# Exploring a nanobody interface with a *Periweissella fabaria* protein

The target is a conserved phage C-terminal domain-containing protein from *Periweissella fabaria*, and the sequence used may be a single domain of it. The binder is a 121-residue nanobody (VHH).

Target sequence: MNSEQSTDRNQEACTQIITHLNAKTGRRYNPKAISTRKLLNARLQEGYQVEDFIKVIDTKVSHWLNDEKYNMYLRPGTLFGAKFDNYINENVSNSDKRNGSCSDEEVWYE

Starting nanobody: EVQLVESGGGTVQPGGSLRLSCEVSGTFSFIYRMGWDRQAPGKQRELVATITFTDDINYADSVKGRFAISRDKDKNTVYLEMNNLKPEDTAVYYCDVEVFSRRGLGLVHSWGQGTQVTVSS

Predicted structure:
Amino acid sequence: MNSEQSTDRNQEACTQIITHLNAKTGRRYNPKAISTRKLLNARLQEGYQVEDFIKVIDTKVSHWLNDEKYNMYLRPGTLFGAKFDNYINENVSNSDKRNGSCSDEEVWYE
Amino acid sequence: EVQLVESGGGTVQPGGSLRLSCEVSGTFSFIYRMGWDRQAPGKQRELVATITFTDDINYADSVKGRFAISRDKDKNTVYLEMNNLKPEDTAVYYCDVEVFSRRGLGLVHSWGQGTQVTVSS
């Protein structure tokens, strides 16, 4: 049990997370980029799991991918940086509206 | 470099059940998504069910409540349990996987050879 095994587990998690982001956005972010790995490792050290990152990606893609102003923010620096906690909690509110509402979710941003 | 071994097809009467399986082997980093497509004669190929590496499941409307997808992570195998089969379920069923290859940054999509499912009285 040393830093090499922890690094390997985090490396696989980073690969899974960025692979999902690329699949959902059609972009080609590098899971081995140092800046990306630092962001993801910081969130993993805070106790977040891969599933949390997947939920944030899915939520923000649903909001931003087809938005001309906001699609540029679907990137590791924005999604997994200082606002990650905000984005993960945003999903809870949008999930409730999606279950009981029609197509007008865009009118109520927070 | 990715091999898919499908099994479980056959002929059943309406209301019958079948279980398909697909084992994934070869060289890859991880399996991103597994699933099943089908193609009936004279029709376009359609998605039946998918399951992701985080166990997010999706079904075509035509099979919801009758089909169940699952996977065995340790065996890299995906299953499709098909219950209450109807004549319109007759098709060739294809295992459909996306894996992340260490050789590239993207997903590699692979299909199996297909297995025939026939529902007739």

The site centers on a target helix bearing Thr15, Gln16, Thr19, His20 and Ala23, with Ile54 on a neighboring helix. The nanobody meets it with Phe30 and Tyr32 from CDR1, Phe53 from CDR2, and Phe100 and Leu107 from CDR3. Numbering is sequential along each chain and follows no antibody scheme.

Every structure and binding outcome here is computed, and none has been measured. Each candidate carries mutations in the nanobody and is compared with its parent, the best design up to that point.

## 1. Y32T

Introduced into the starting design, Y32T produces a predicted loss in binding. In the parent, Tyr32 hydrogen-bonds to the target's His20 and packs against His20 and Ala23. The candidate has no reliable bound structure. Threonine keeps a hydroxyl, but probably holds it too close to the backbone to reach the histidine.

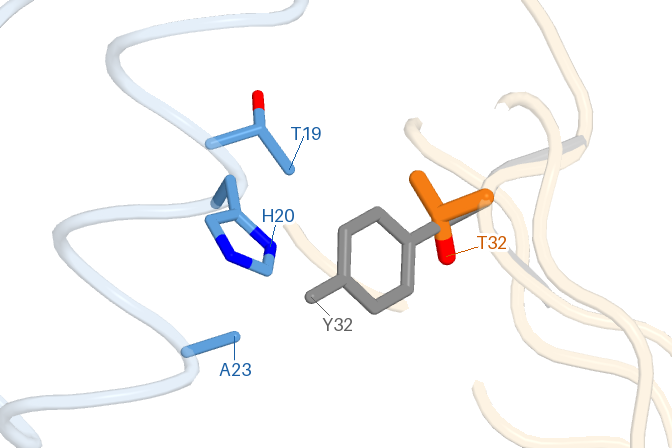
Y32T overlaid on the parent's pose, with the old side chain gray, the new one orange, and target residues Thr19, His20 and Ala23 blue. Dashes in these pictures mark polar contacts in a single prediction; the text follows the consensus of the predictions, so the two can differ.

## 2. L107F

Under L107F, predicted affinity for the target goes down. The parent's Leu107 rests against the target's Thr19, whereas the mutant cannot be placed with confidence. Both side chains are hydrophobic, so the trouble may be shape: a broad, rigid ring needs more room than leucine.

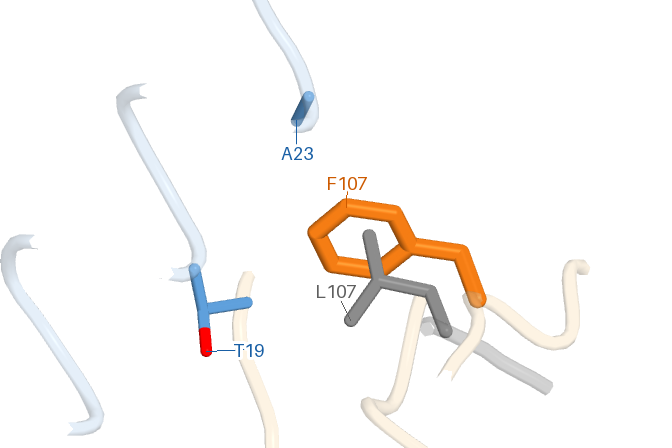
L107F beside target residues Thr19 and Ala23.

## 3. F100W

With F100W, the binder is predicted to underperform the parent. Phe100 in CDR3 lies against the target's Thr15 and Thr19, and with tryptophan the complex becomes uncertain. These small threonines may leave too little space for a double ring.

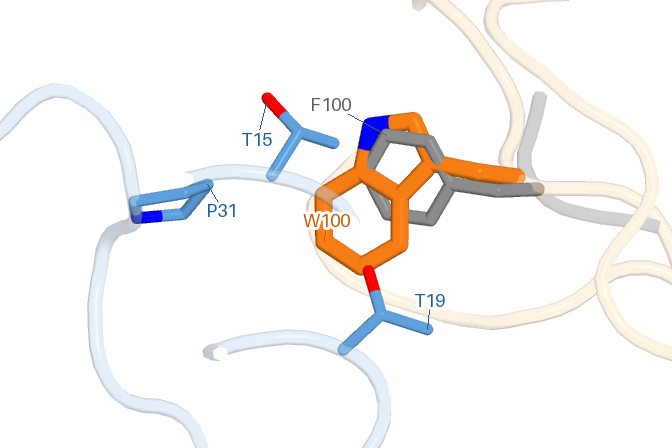
F100W with target residues Thr15, Thr19 and Pro31.

## 4. Y32L/L105V/L107Y

In the Y32L/L105V/L107Y variant, modelled binding is weaker than in the parent, and no dependable pose emerges. Leucine at 32 cannot make tyrosine's hydrogen bond to the target's His20. Valine shortens Leu105, which only grazes the target's Asn22, Asn30 and Pro31, while tyrosine enlarges Leu107 beside the target's Thr19. Any of the three could contribute.

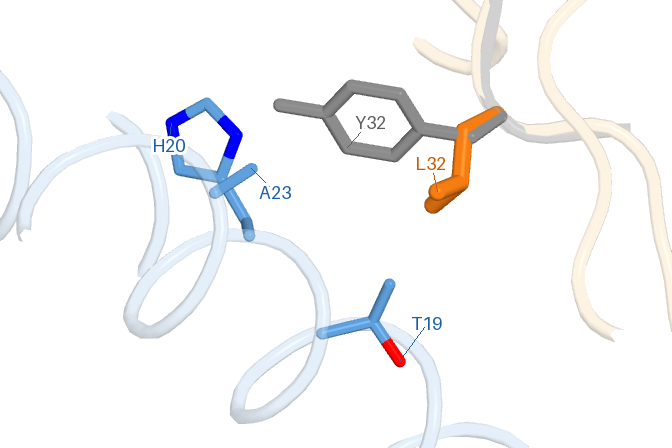
Y32L overlaid on the parent's pose near target residues Thr19, His20 and Ala23.

## 5. F53P

F53P produces a predicted loss in binding. In CDR2, Phe53 spans the two helices, touching the target's Gln16 and Ile54. The mutant's position on the target is unresolved. Proline offers much less surface and restricts the backbone, so it could disturb both the packing and the loop.

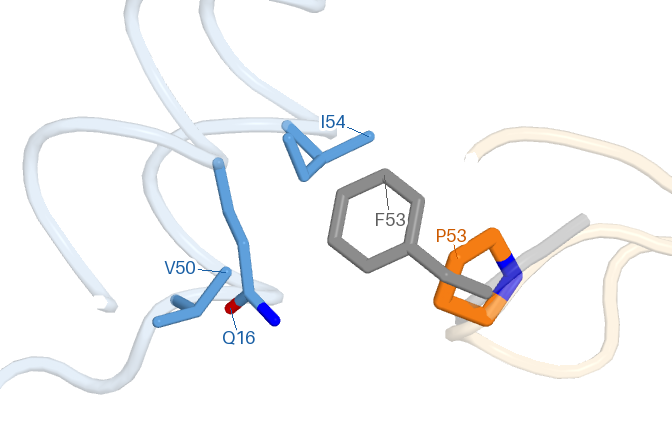
F53P overlaid on the parent's pose near target residues Gln16, Val50 and Ile54.

## 6. F30R

Under F30R, computed affinity falls. Phe30 covers the target's Thr15, Gln16 and Thr19, and arginine yields no trustworthy arrangement. Although those target residues are polar, their methyl and methylene groups offer a packing surface that plausibly suits a ring better than a flexible, charged chain.

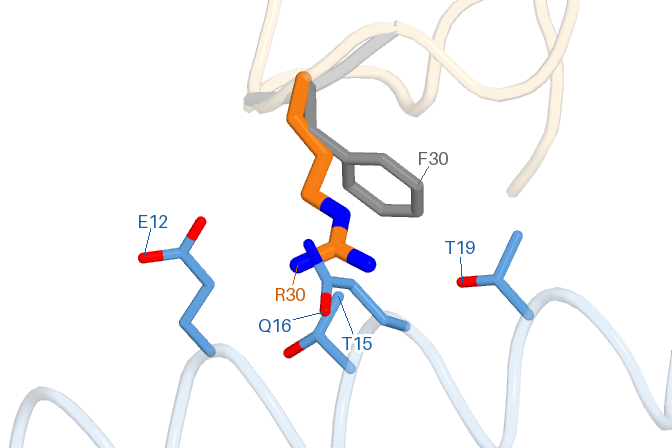
F30R overlaid on the parent's pose near target residues Glu12, Thr15, Gln16 and Thr19.

## 7. F30E/F53Y/L107M

Carrying F30E/F53Y/L107M, the binder is predicted to perform about like the parent, but it docks differently. Position 30 trades packing on the target's Thr15, Gln16 and Thr19 for a salt bridge to Lys55. Position 53 leaves the target's Gln16 and Ile54 to pack on Lys55 and hydrogen-bond to Asp58. Position 107 exchanges its contact with the target's Thr19 for a backbone hydrogen bond with Gln16.

This more polar arrangement says little about how each mutation would fare in the original pose. The starting design remains the parent.

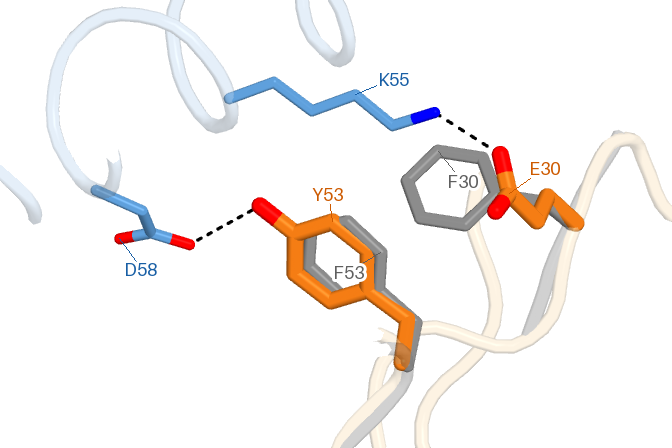
F30E and F53Y with target residues Lys55 and Asp58, the parent overlaid on the new pose.

## 8. T54I

In the T54I variant, predicted binding is stronger than in the parent. The nanobody's Thr54 only brushes the target's Ile54, but isoleucine packs against both that residue and the target's Glu51. It keeps threonine's branched shape while replacing the hydroxyl with an ethyl group, which likely closes a gap with nonpolar surface. This candidate becomes the parent.

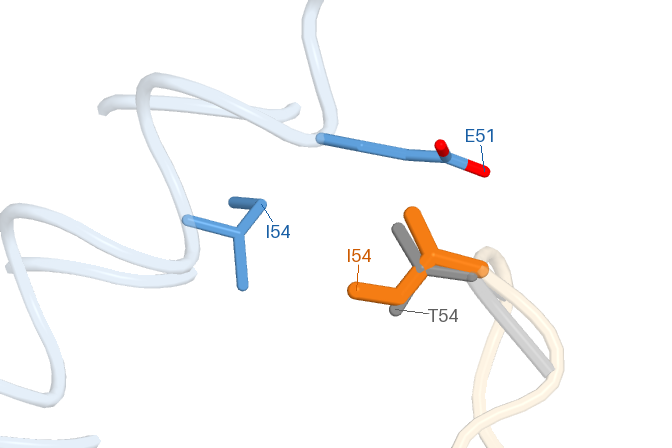
T54I with target residues Glu51 and Ile54.

## 9. F30Y

Introduced into the new parent, F30Y produces a large predicted loss in binding. Phe30 sits on the target's Thr15, Gln16 and Thr19, yet adding just a hydroxyl leaves no convincing complex. That group may crowd the helix or be buried without a hydrogen-bond partner.

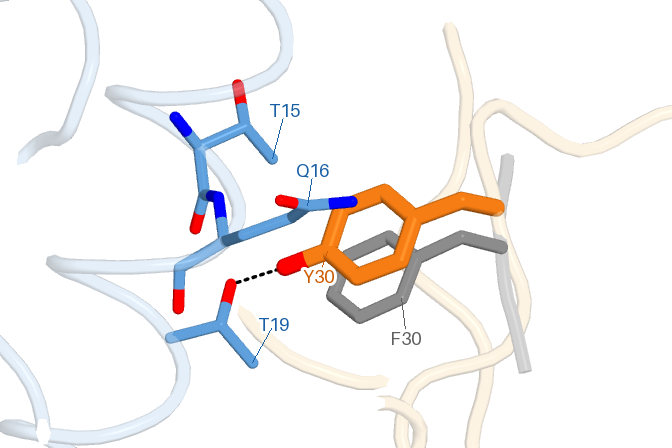
F30Y with target residues Thr15, Gln16 and Thr19.

## 10. I54F

Under I54F, predicted affinity drops sharply. The nanobody's Ile54 packs on the target's Glu51 and Ile54, while the phenylalanine version has no well-defined pose. Taken with the threonine result, this suggests room for a medium, branched hydrophobe but not an aromatic ring.

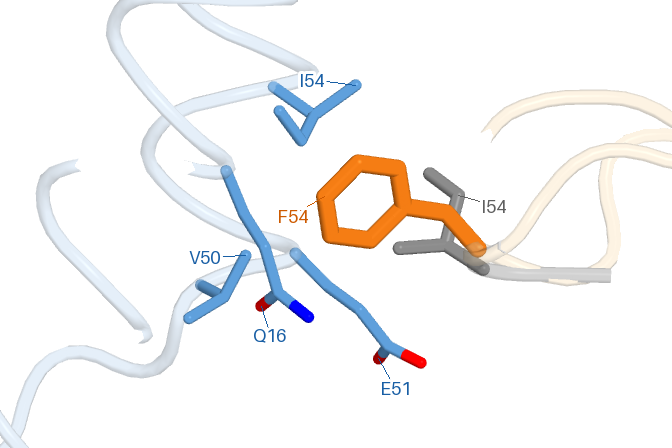
I54F overlaid on the parent's pose near target residues Gln16, Val50, Glu51 and Ile54.

## 11. Y32L

With Y32L alone, the binder is predicted to fall far short of the parent. Here Tyr32 packs on the target's Thr19, His20 and Ala23 and hydrogen-bonds to His20. Leucine gives no reliable docking, probably because it supplies neither the flat ring nor the hydroxyl. This mutation from candidate 4 is therefore harmful by itself, at least in this parent.

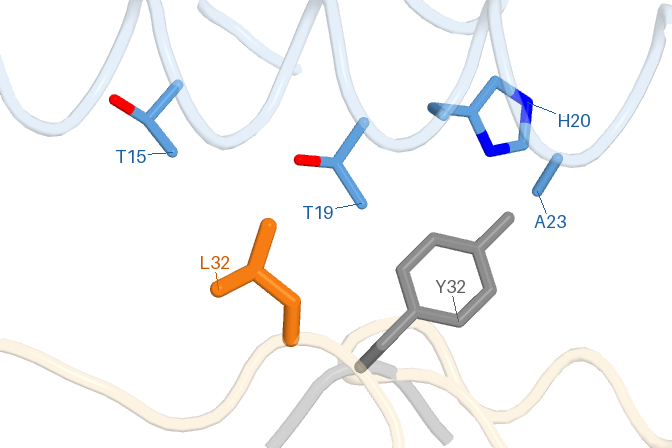
Y32L with target residues Thr15, Thr19, His20 and Ala23.

## 12. F53R

In the F53R variant, modelled binding is much weaker than in the parent. Phe53 lies against the target's Gln16 and Ile54, and with arginine the placement is unclear. Proline lacked size, but arginine is long and also fares poorly, so a largely nonpolar ring may be what this spot needs.

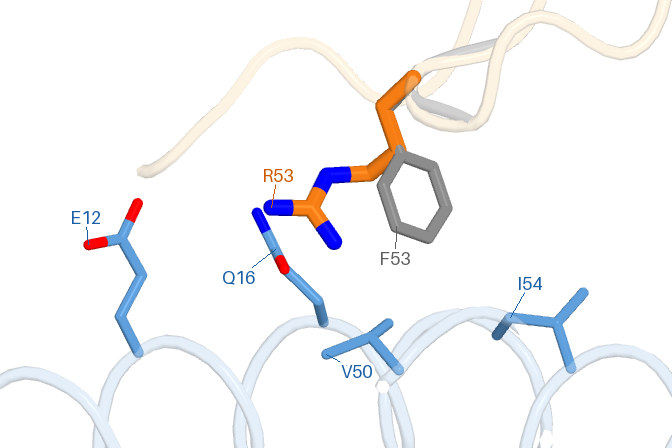
F53R overlaid on the parent's pose near target residues Glu12, Gln16, Val50 and Ile54.

## 13. F30L

F30L produces a steep predicted loss in binding, with no dependable structure for the complex. Leucine preserves hydrophobicity, but may not cover the target's Thr15, Gln16 and Thr19 as Phe30 does. Together with arginine and tyrosine, it points to a need for phenylalanine's particular shape in this pose.

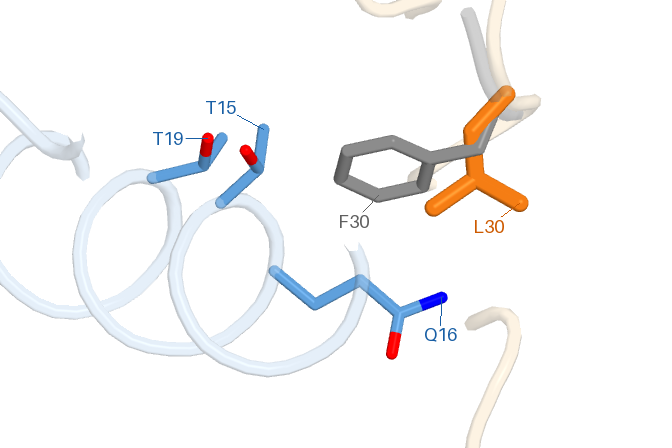
F30L overlaid on the parent's pose near target residues Thr15, Gln16 and Thr19.

## 14. N58K/E98D/H109R

Under N58K/E98D/H109R, predicted affinity goes up. None of the three original residues holds a steady contact with the target. Now the pose shifts and all three engage its C-terminal tail. Lys58 in CDR2 forms a salt bridge with the target's Glu105, while Asp98 and Arg109 in CDR3 each pack on and hydrogen-bond to the target's Tyr109.

Unmutated residues adjust too. The nanobody's Arg33 gains a hydrogen bond to the same tyrosine, and its Leu105 packs on the target's Arg28 and makes a backbone hydrogen bond with Asn22. Its Tyr32 and Leu107 lose their packing on the target's Thr19.

The tail is acidic and aromatic, so a positive charge and partners for its tyrosine make chemical sense, although no single mutation can be credited. All three pass into the new parent.

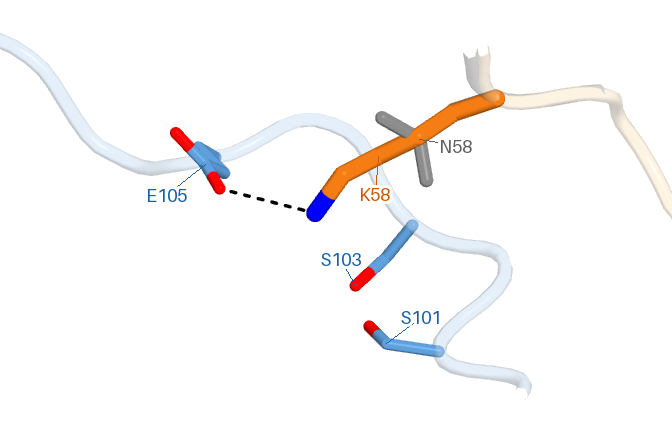
N58K with target residues Ser101, Ser103 and Glu105, the parent overlaid on the new pose.

## 15. F100L

With F100L, the binder is predicted to outperform the parent. Phe100 touches the target's Thr15 and Thr19, whereas leucine keeps only Thr19, so the contacts alone do not explain the gain. Since tryptophan did worse in the starting design, a smaller side chain may simply fit more easily. Leu100 is carried forward.

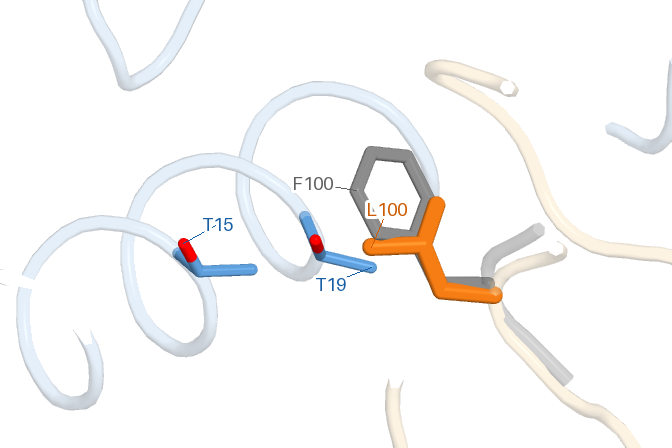
F100L with target residues Thr15 and Thr19.

## 16. Y32S

In the Y32S variant, computed binding is far weaker than in the parent. Tyr32 still packs on and hydrogen-bonds to the target's His20, and serine leaves the pose in doubt. As with threonine, a hydroxyl on a short side chain appears to be no substitute.

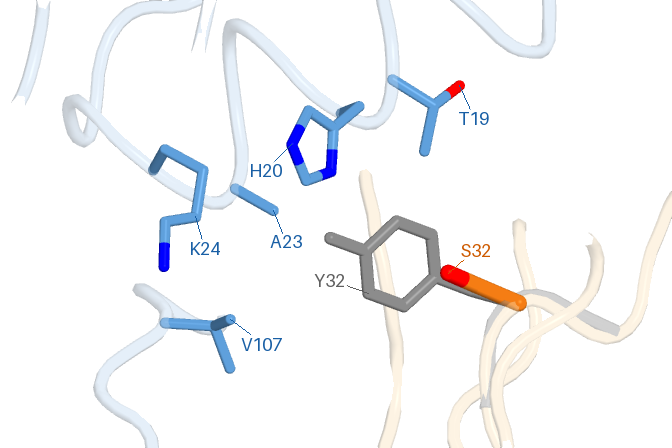
Y32S overlaid on the parent's pose near target residues Thr19, His20, Ala23, Lys24 and Val107.

## 17. Y32F

Introduced into the same parent, Y32F produces a large predicted loss in binding, and no credible pose is found. Phenylalanine retains the ring that lies against the target's His20 but lacks the hydroxyl to bond with it. Read alongside serine, threonine and leucine, this suggests that position 32 needs ring and hydroxyl together.

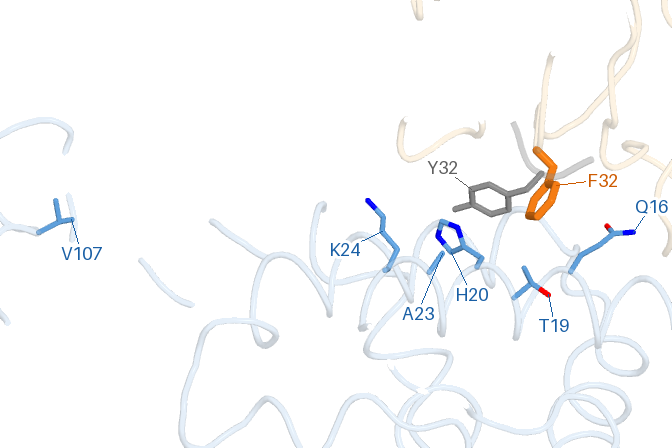
Y32F with target residues Gln16, Thr19, His20, Ala23, Lys24 and Val107.

## 18. Y59I

Under Y59I, predicted affinity holds roughly steady. Tyr59 in CDR2 makes only glancing contact with the target's Ser101, and isoleucine has an equally faint one with Cys102. The position seems too peripheral for this swap to matter, and the parent is kept.

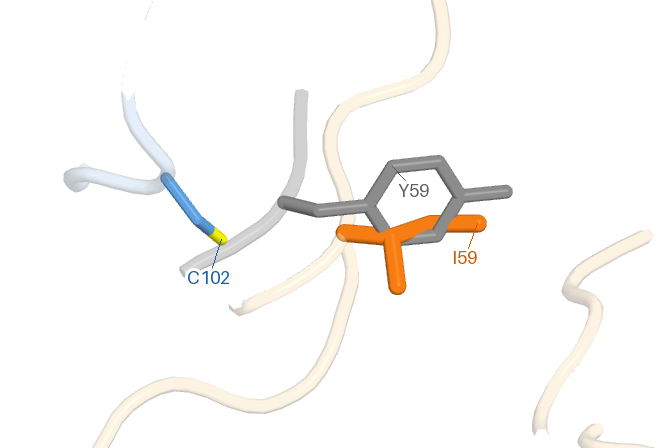
Y59I beside target residue Cys102.

## The resulting design

The best design is candidate 15, which carries T54I/N58K/E98D/F100L/H109R. It has a confidently modelled interface and is predicted to bind far better than the starting nanobody.

Final sequence: EVQLVESGGGTVQPGGSLRLSCEVSGTFSFIYRMGWDRQAPGKQRELVATITFIDDIKYADSVKGRFAISRDKDKNTVYLEMNNLKPEDTAVYYCDVDVLSRRGLGLVRSWGQGTQVTVSS

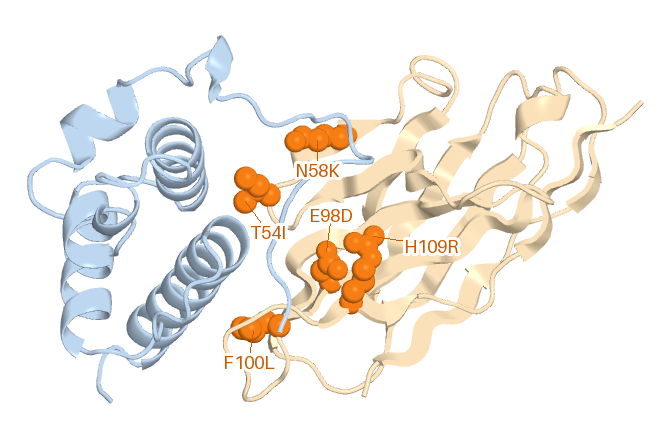
The final complex, with the target pale blue, the nanobody pale orange, and side chains that differ from the start as orange spheres.

## What this target wants from a binder

On the helices, the predictions favor keeping the nanobody's Phe30 across the target's Thr15, Gln16 and Thr19, Tyr32 against His20, and Phe53 between Gln16 and Ile54. Beside these aromatics, they favor medium aliphatic side chains: isoleucine at 54 against the target's Glu51 and Ile54, and leucine at 100 against its Thr19.

They also favor engaging the tail. The nanobody's Arg33, Asp98 and Arg109 hydrogen-bond to the target's Tyr109. Its Leu107 packs on the target's Ala23, Val107 and Tyr109, and both Gly106 and Leu107 make backbone hydrogen bonds with the target's Glu110. Leu105 adds contacts with the target's Asn22 and Arg28, and framework Leu47 with Cys102. Lys58 belongs to the favored set of mutations, but its salt bridge is not among the final design's steady contacts, so its role is less certain.

The predictions argue against larger rings at nanobody positions 54, 100 and 107, against proline or arginine at 53, and, in this pose, against replacing Phe30 or Tyr32, where even adding or removing a hydroxyl is costly.